An arginine on a loop, with a methionine right beside it, is the landmark of this site on the target, a probable molybdenum cofactor guanylyltransferase from Chloroflexota. Facing it is a 94-residue minibinder with two helices.

Target sequence: MSSNTDNRPPDISQLDAIVLAGGDSRRMGAPKANLPFGDTSLIGTAVAALKPVFRNVLVVTRDKSQLPDLGVEVLEDQHSLQGPLVGVARGLAHSEAPWCFVAACDMPFLKIEVIKAMVPHLTDCDAVIPQHGGRLQTLHAFYRSSCLPIAEEILGDGITSLRELVSRCRATELPEEIFLNDGNGLSSFRDLDNTEDYQQALKESQDPPKL

Starting binder: HKKSSKKSEKEEEIERLERRIKRMIKQLAQLIEFFLDTVEELEEVIASGNGGSKEAQEDIEELEEDIEETAEYIMIPIEHIGEVAEQLERVRNQ

Here is the predicted structure of the unmutated complex.
Amino acid sequence: MSSNTDNRPPDISQLDAIVLAGGDSRRMGAPKANLPFGDTSLIGTAVAALKPVFRNVLVVTRDKSQLPDLGVEVLEDQHSLQGPLVGVARGLAHSEAPWCFVAACDMPFLKIEVIKAMVPHLTDCDAVIPQHGGRLQTLHAFYRSSCLPIAEEILGDGITSLRELVSRCRATELPEEIFLNDGNGLSSFRDLDNTEDYQQALKESQDPPKL
Amino acid sequence: HKKSSKKSEKEEEIERLERRIKRMIKQLAQLIEFFLDTVEELEEVIASGNGGSKEAQEDIEELEEDIEETAEYIMIPIEHIGEVAEQLERVRNQ
Repeated sequence: MSSNTDNRPPDISQLDAIVLAGGDSRRMGAPKANLPFGDTSLIGTAVAALKPVFRNVLVVTRDKSQLPDLGVEVLEDQHSLQGPLVGVARGLAHSEAPWCFVAACDMPFLKIEVIKAMVPHLTDCDAVIPQHGGRLQTLHAFYRSSCLPIAEEILGDGITSLRELVSRCRATELPEEIFLNDGNGLSSFRDLDNTEDYQQALKESQDPPKL
Repeated sequence: HKKSSKKSEKEEEIERLERRIKRMIKQLAQLIEFFLDTVEELEEVIASGNGGSKEAQEDIEELEEDIEETAEYIMIPIEHIGEVAEQLERVRNQ
């Protein structure tokens, strides 16, 4: 009987999720996490989607005083560099799971079905990253614990991009077509980059048509 | 469990909307505090006597952009609170 290490996908309930709150160099990054959305905040919505599925949900931020009480572990990152790779490395170093799902806090439309559709691909590779709209979704992706030493080397070179991590590891890129069979699965990749996106998302979340 | 069945759906919705409004006001207050902290930082950079240097001028411009961005974000929760308050009034008047 073979082991279930590299040849079988893991059980998602044994994996962790890492949610990044304000890991970029923008001052608005962490305060954005607490913007109102639904009955909570942007980050509260993302955390709530992930909690029932993953073993632990870890939030990584530079200043946790900017965040609401989320009922999950919050890690502060005091690294001299700023950028998403810093937060991913912090979460990977803390997690004991073999794989972590990484999401940005400004993704209030995460769909469990889409995330679960990625899990069969967590096999003999370091990262599993979906494509959507011609772009790699590096902040809606799984990273294996083997990414940590690679991430630390990249940070040692002063680089903070997740694209650099992906380029240096064995990455499996998932074509968009995988997610089309999960209903409205492409909404899982939707992020809120500006005030217009946020305003539109609020309108969509608060007002299903009423008669 | 009969205790929960005595509170009407209307009363539960009113309470939910009231809690939501209170939460959004606290979230807005935090965002306004962040805005004020950014303005204070700008004032400190100007007052430090470094205002003639190239580095100080770049810091000033960056802080001014951050202030504008934060102000844009502040306006959206204000409008949203108003919309939820209108929803609360509609439920109360059912």

Nothing here is measured: the structures are computed, and each change in binding reflects how a prediction model rates that mutant's interface. Every mutation is in the binder, and every mutant is built on and compared with the best design so far, called the template.

Q: What does p.Arg20Asn+p.Arg23His+p.Leu63Arg do to the starting design?

A: Predicted binding is much weaker. Arg20 loses its salt bridge to target Asp39 and its hydrogen bond to the Gly38 backbone, with Asn20 reaching target Gln206 instead. His23 keeps Asp39 but leaves Thr40. On the second helix, Arg63 puts positive charge where leucine lay against target Arg27, probably causing repulsion.

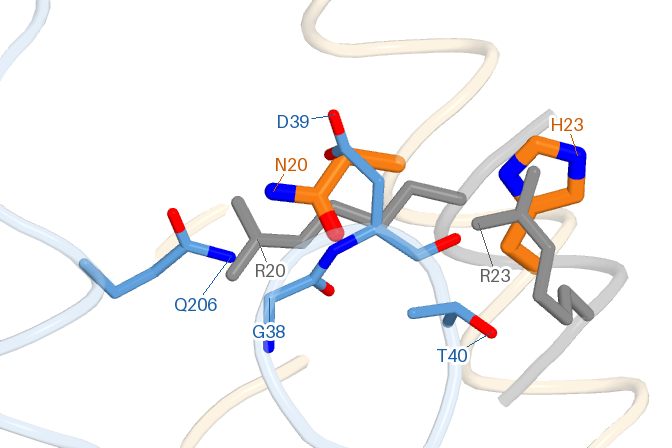
The p.Arg20Asn+p.Arg23His mutations near target Gly38, Asp39, Thr40 and Gln206, with old side chains gray, new ones orange and target residues blue. Only one of the repeated predictions is pictured each time, with dashes for its possible hydrogen bonds; some don't hold up in repeat predictions, and the text doesn't count them.

Q: How does p.Gln30Arg+p.Glu41Arg+p.Glu83Leu fare?

A: It is predicted to bind far worse. Gln30 hydrogen-bonded to target Asn34 and the backbone of Ser65 and Gln66, whereas arginine only grazes that area. Reversing binder Glu41's charge removes a salt bridge to target Arg27, and Leu83 cannot hydrogen-bond to target Gln206. Any of these losses could contribute.

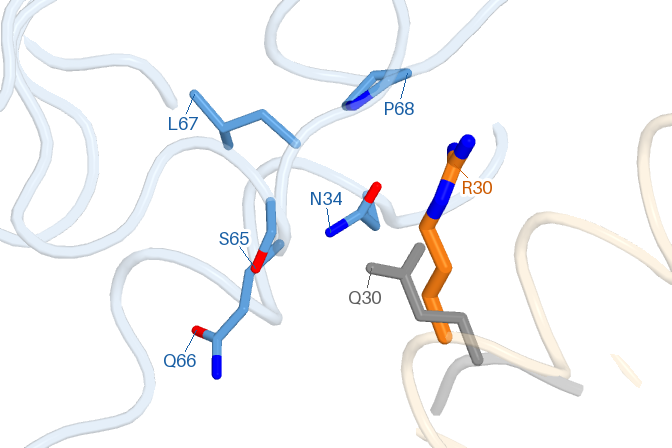
The p.Gln30Arg mutation beside target Asn34, Ser65 and Gln66.

Q: What follows from p.Gln30Leu+p.Glu72Asn+p.Tyr73Gln?

A: The trio is expected to reduce affinity sharply, and the model cannot place the binder reliably. In the template, Tyr73 lies against target Met28, Leu35, Asn194, Thr195 and Tyr198, while Glu72 hardly meets the target. Losing that broad ring is a plausible cause, though leucine also lacks Gln30's hydrogen-bonding amide.

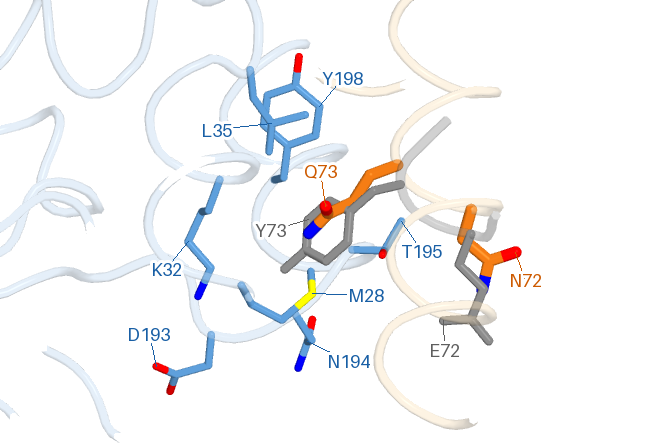
The p.Glu72Asn+p.Tyr73Gln mutations among target Met28, Leu35, Thr195 and Tyr198.

Q: And p.Arg16Glu+p.Leu63Ile+p.Pro77Arg?

A: Predicted binding is far weaker. Ile63 and Arg77 retain their predecessors' target partners, Arg27 and Pro36. However, Glu16 cannot pair with target Asp39, and binder Arg20 loses its salt bridge there too. An acid facing an acidic loop, or a charge against nonpolar Pro36, may be responsible.

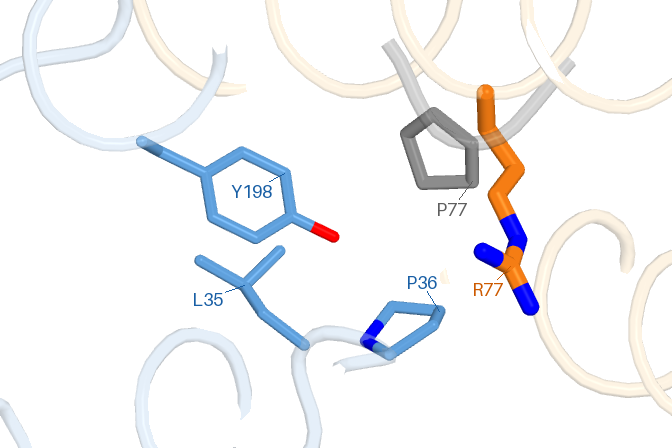
The p.Pro77Arg mutation near target Leu35, Pro36 and Tyr198.

Q: What comes of p.Gln27Asn+p.Glu79Ile?

A: This mutant is predicted to bind much worse. Binder Gln27 hydrogen-bonds to the target backbone at both Asn34 and Thr40; asparagine, one carbon shorter, holds only Thr40, which suggests that reach matters. On the second helix, Ile79 also gives up a hydrogen bond to target Gln199.

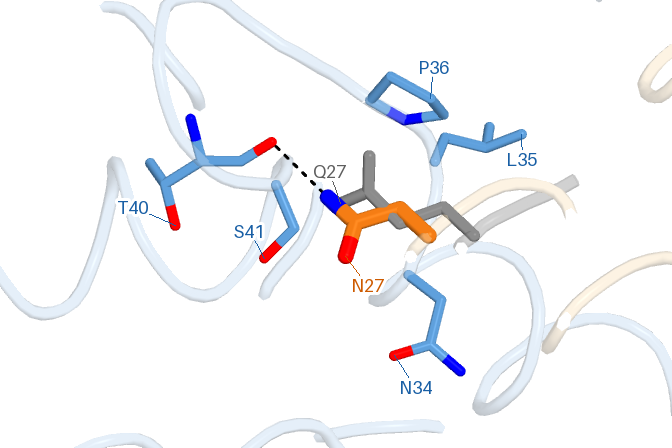
The p.Gln27Asn mutation beside target Asn34, Pro36 and Thr40.

Q: Where does p.Arg20Ala+p.Arg23Lys+p.Glu69Asp lead?

A: To much weaker predicted binding, with no dependable arrangement of the complex. The template's two arginines engage target Gly38, Asp39 and Thr40, and Glu69 pairs with target Arg26. Lysine and aspartate preserve charge but perhaps not geometry, and alanine offers neither.

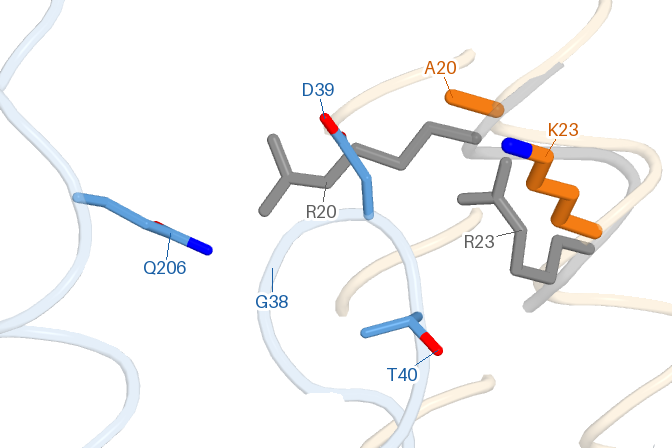
The p.Arg20Ala+p.Arg23Lys mutations near target Gly38, Asp39 and Thr40.

Q: What is the effect of p.Glu41Pro+p.Tyr73Arg?

A: They are expected to reduce affinity greatly, and the binder's position is again uncertain. Proline removes the acid that paired with target Arg27 and may disturb the first helix. Arginine probably suits the nonpolar surface of target Met28 and Leu35 less well than tyrosine.

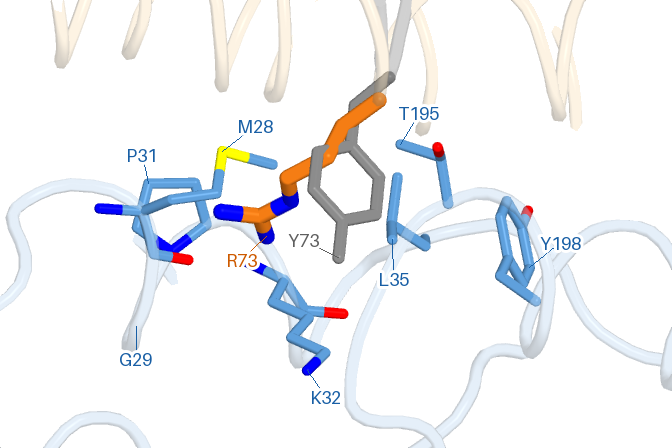
The p.Tyr73Arg mutation, laid onto the template's pose, near target Met28, Leu35 and Tyr198.

Q: Does p.Leu31Val+p.Pro77His make a difference?

A: Predicted binding is essentially unchanged. The smaller Val31 leaves target Met28 and only brushes Leu35, while His77 takes over proline's contact with target Pro36. Both positions seem to allow some variation, but the template stays.

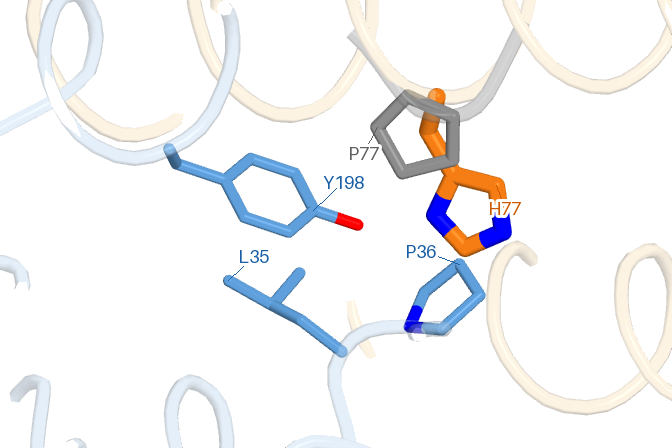
The p.Pro77His mutation near target Leu35, Pro36 and Tyr198.

Q: What about p.Arg20Gln+p.Leu31Phe+p.Leu63Met?

A: The mutant is predicted to bind worse. Phe31 extends leucine's contact with target Met28 to Pro31, Lys32 and Leu35, and Met63 stays against target Arg27. But neutral Gln20 loses the bonds to target Gly38 and Asp39, which may outweigh the extra packing.

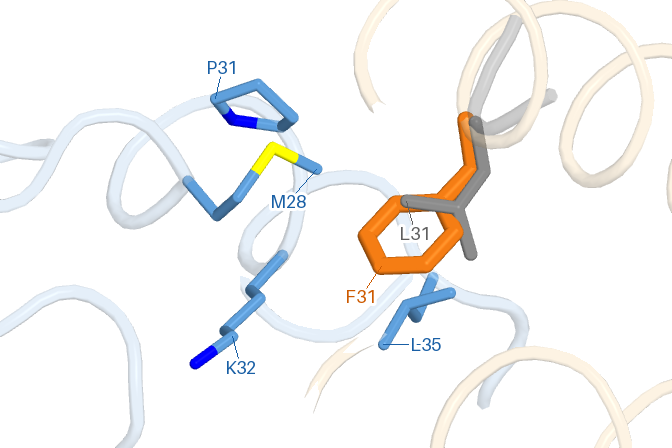
The p.Leu31Phe mutation among target Met28, Pro31, Lys32 and Leu35.

Q: What happens with p.Gln30Phe+p.Thr70Leu+p.Gln87Trp?

A: Predicted binding is stronger, and this mutant becomes the template. Phe30 trades hydrogen bonds for packing against target Ala30, Asn34 and Gln66. Leu70 rests on target Met28 and Pro31, where threonine scarcely reached Met28. Trp87 meets target Pro208 and Pro209, where glutamine had no lasting partner. Burying more nonpolar surface probably helps, though no one mutation can be credited.

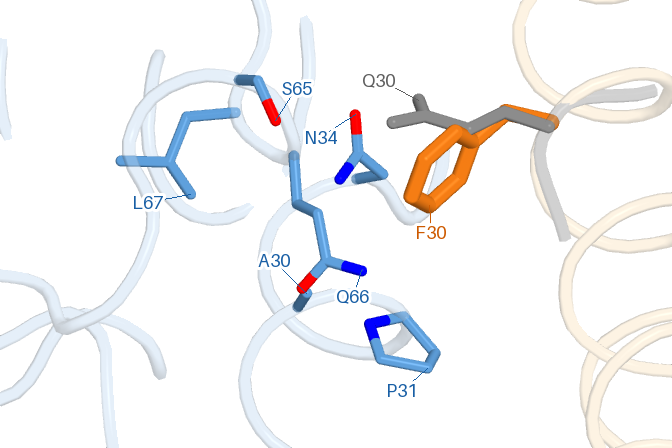
The p.Gln30Phe mutation beside target Ala30, Asn34 and Gln66.

Q: How does the new template respond to p.Ser4Leu+p.Glu83Gln?

A: It is predicted to bind about as well as before, so neither mutation is kept. Binder position 4, in a loop, has no stable target contact either way. Glu83 now lies against target Pro208, and glutamine lets go at no evident cost.

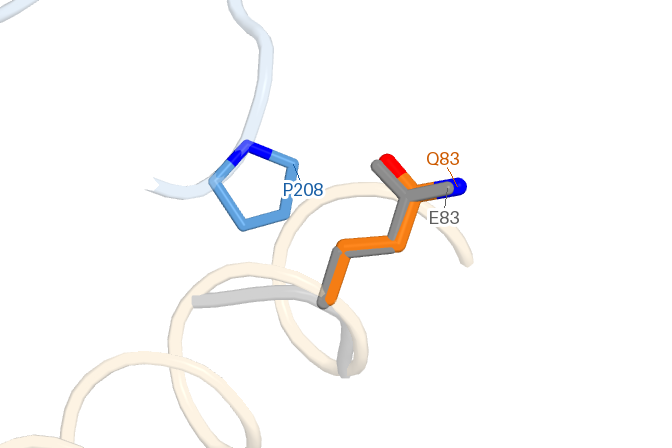
The p.Glu83Gln mutation near target Pro208.

Q: And to p.Glu40Ala+p.Glu83Gln?

A: Expected affinity stays about level, and so the template stands. Binder position 40 has no regular target partner before or after, and this time Gln83 remains against target Pro208. The charge at 83 appears dispensable.

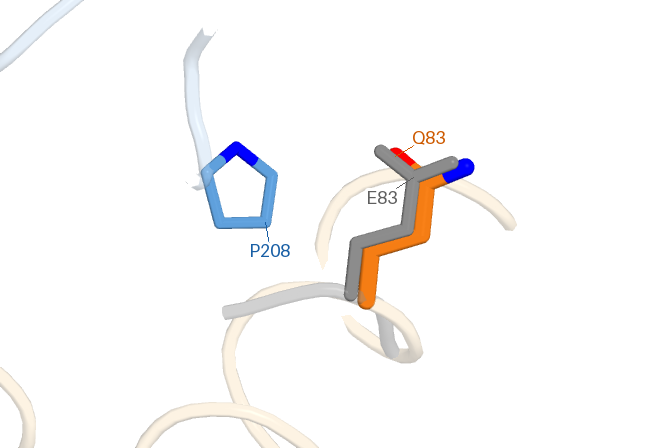
The p.Glu83Gln mutation in this mutant, with target Pro208.

Q: What does p.Thr38Gln+p.Leu70Ile+p.Glu79Tyr bring?

A: Predicted binding is weaker. Gln38 gains a hydrogen bond to target Arg27, but Ile70 keeps only Met28 of leucine's two target partners, losing Pro31. Tyr79 finds no partner where glutamate skimmed target Gln199. Isoleucine, branched close to the backbone, may fit this spot less well.

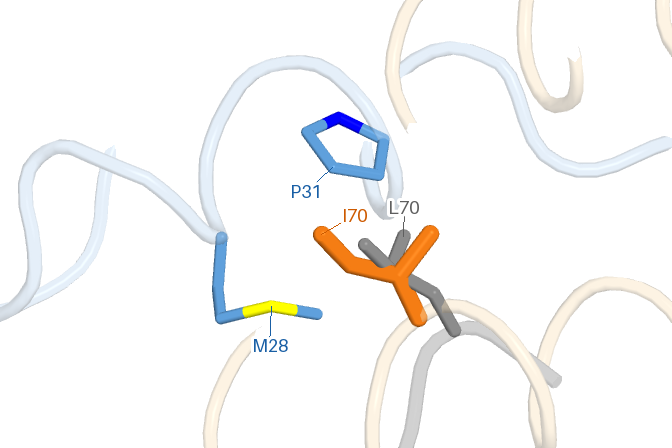
The p.Leu70Ile mutation beside target Met28 and Pro31.

Q: How does p.Phe30Met+p.Ile76Glu compare?

A: It is predicted to bind far worse. Met30 retains target Asn34 but loses Ala30 and Gln66. Glu76 loses target Thr195 and sets a charge against Tyr198 and Gln199, where isoleucine offered a nonpolar surface. Both changes thin the packing, and either could matter.

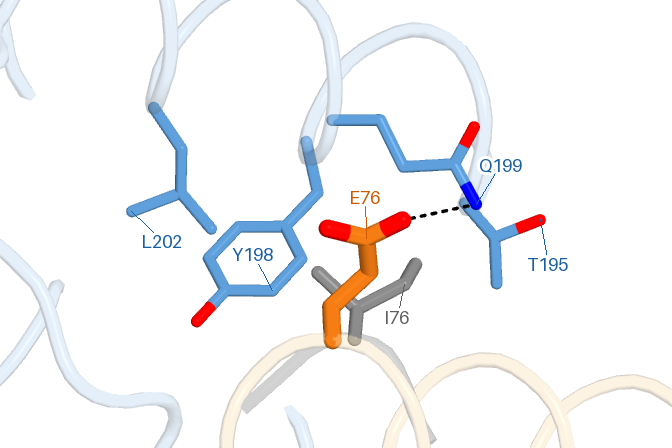
The p.Ile76Glu mutation near target Thr195, Tyr198, Gln199 and Leu202.

Q: What results from p.Phe34Ser+p.Glu69Pro+p.Tyr73Ile?

A: Predicted binding is much weaker, and the binder sits differently. Ser34 hydrogen-bonds to target Asn34 but abandons phenylalanine's contact with target Arg27. Pro69 and Ile73 both lose target Met28, although Ile73 still meets Leu35, Thr195 and Tyr198. Removing two rings while putting proline in a helix probably spoils the fit.

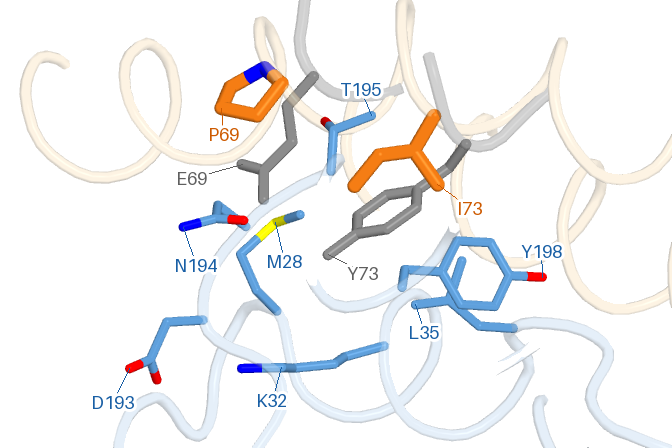
The p.Glu69Pro+p.Tyr73Ile mutations near target Met28, Leu35, Thr195 and Tyr198.

Q: What do we get from p.Arg16Gln+p.Glu62Tyr?

A: Little change in predicted binding, and the template stays. Two salt bridges disappear, binder Arg16 to target Asp39 and binder Glu62 to target Arg26, and Tyr62 makes only glancing contact. These pairs seem to add little here, a reason not to blame the earlier p.Arg16Glu result on its lost bridge alone.

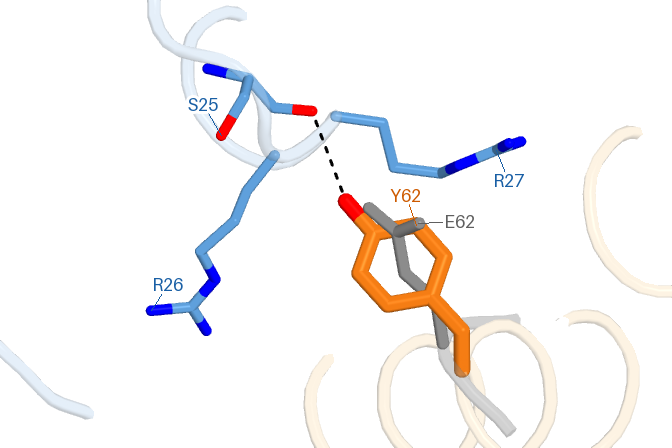
The p.Glu62Tyr mutation beside target Ser25, Arg26 and Arg27.

Q: How about p.Leu31Met+p.Leu63Asn?

A: The pair is expected to reduce affinity greatly. Met31 keeps target Leu35 but loses Pro31. Small, polar Asn63 no longer lies against target Arg27, and binder Asp66 loses target Met28. Reduced packing around that arginine and methionine may explain the drop.

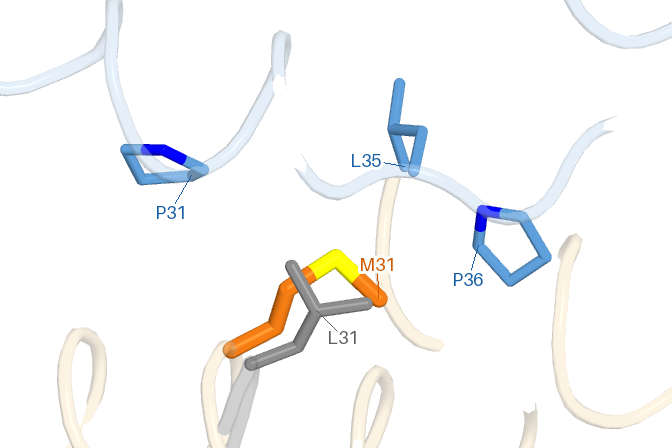
The p.Leu31Met mutation near target Pro31, Leu35 and Pro36.

Q: What does p.Met24Thr+p.Pro77Val do?

A: The mutant is predicted to bind better and becomes the template. Both new residues touch target Pro36, as the old ones did. Position 77 loses target Tyr198, while binder Tyr73 gains target Lys32. These contacts do not clearly explain the gain; removing a proline may let the second helix settle, but neither mutation is tested alone.

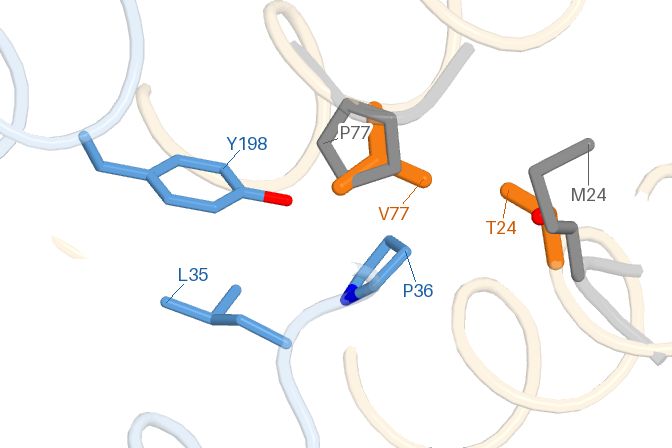
The p.Met24Thr+p.Pro77Val mutations near target Leu35, Pro36 and Tyr198.

That mutant is the best design overall, carrying p.Met24Thr+p.Gln30Phe+p.Thr70Leu+p.Pro77Val+p.Gln87Trp. It is predicted to bind better than the start, with a confidently modelled interface.

Final binder: HKKSSKKSEKEEEIERLERRIKRTIKQLAFLIEFFLDTVEELEEVIASGNGGSKEAQEDIEELEEDIEELAEYIMIVIEHIGEVAEWLERVRNQ

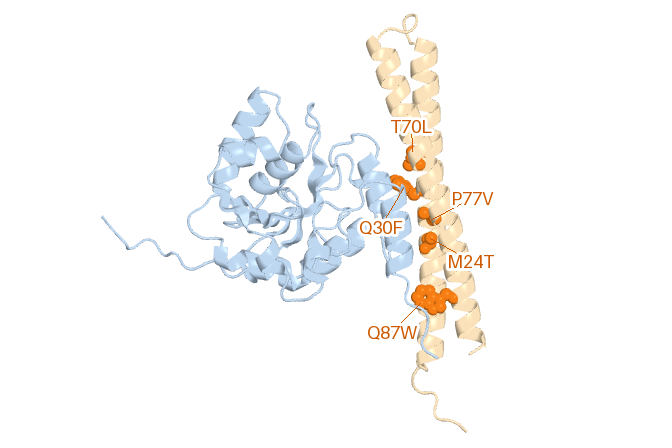
The whole final complex, with the target pale blue, the binder pale orange and side chains that differ from the start as orange spheres.

So what does this target want? The predictions favor a nonpolar center: binder Tyr73 across target Met28, Leu35 and Tyr198, with Leu31, Leu70 and Ile76 packed nearby, and compact Thr24 and Val77 against target Pro36. Further out they favor rings, with binder Phe30 on target Ala30 and Asn34, and Trp87 on target Pro208 and Pro209. Around target Arg27, the favored binder supplies packing from Phe34 and Leu63 and negative charge from Glu41 and Asp66. For the target loop from Gly38 to Thr40, it keeps Arg20, Arg23 and the full reach of Gln27.

The predictions argue against positive charge beside target Arg27, an acid facing target Asp39, charge at binder position 76, replacing binder Tyr73 or Arg20, and new prolines in the helices. Binder positions 4, 40, 62 and 83 look more forgiving. Because mutations always come in groups here, each of these preferences remains an inference.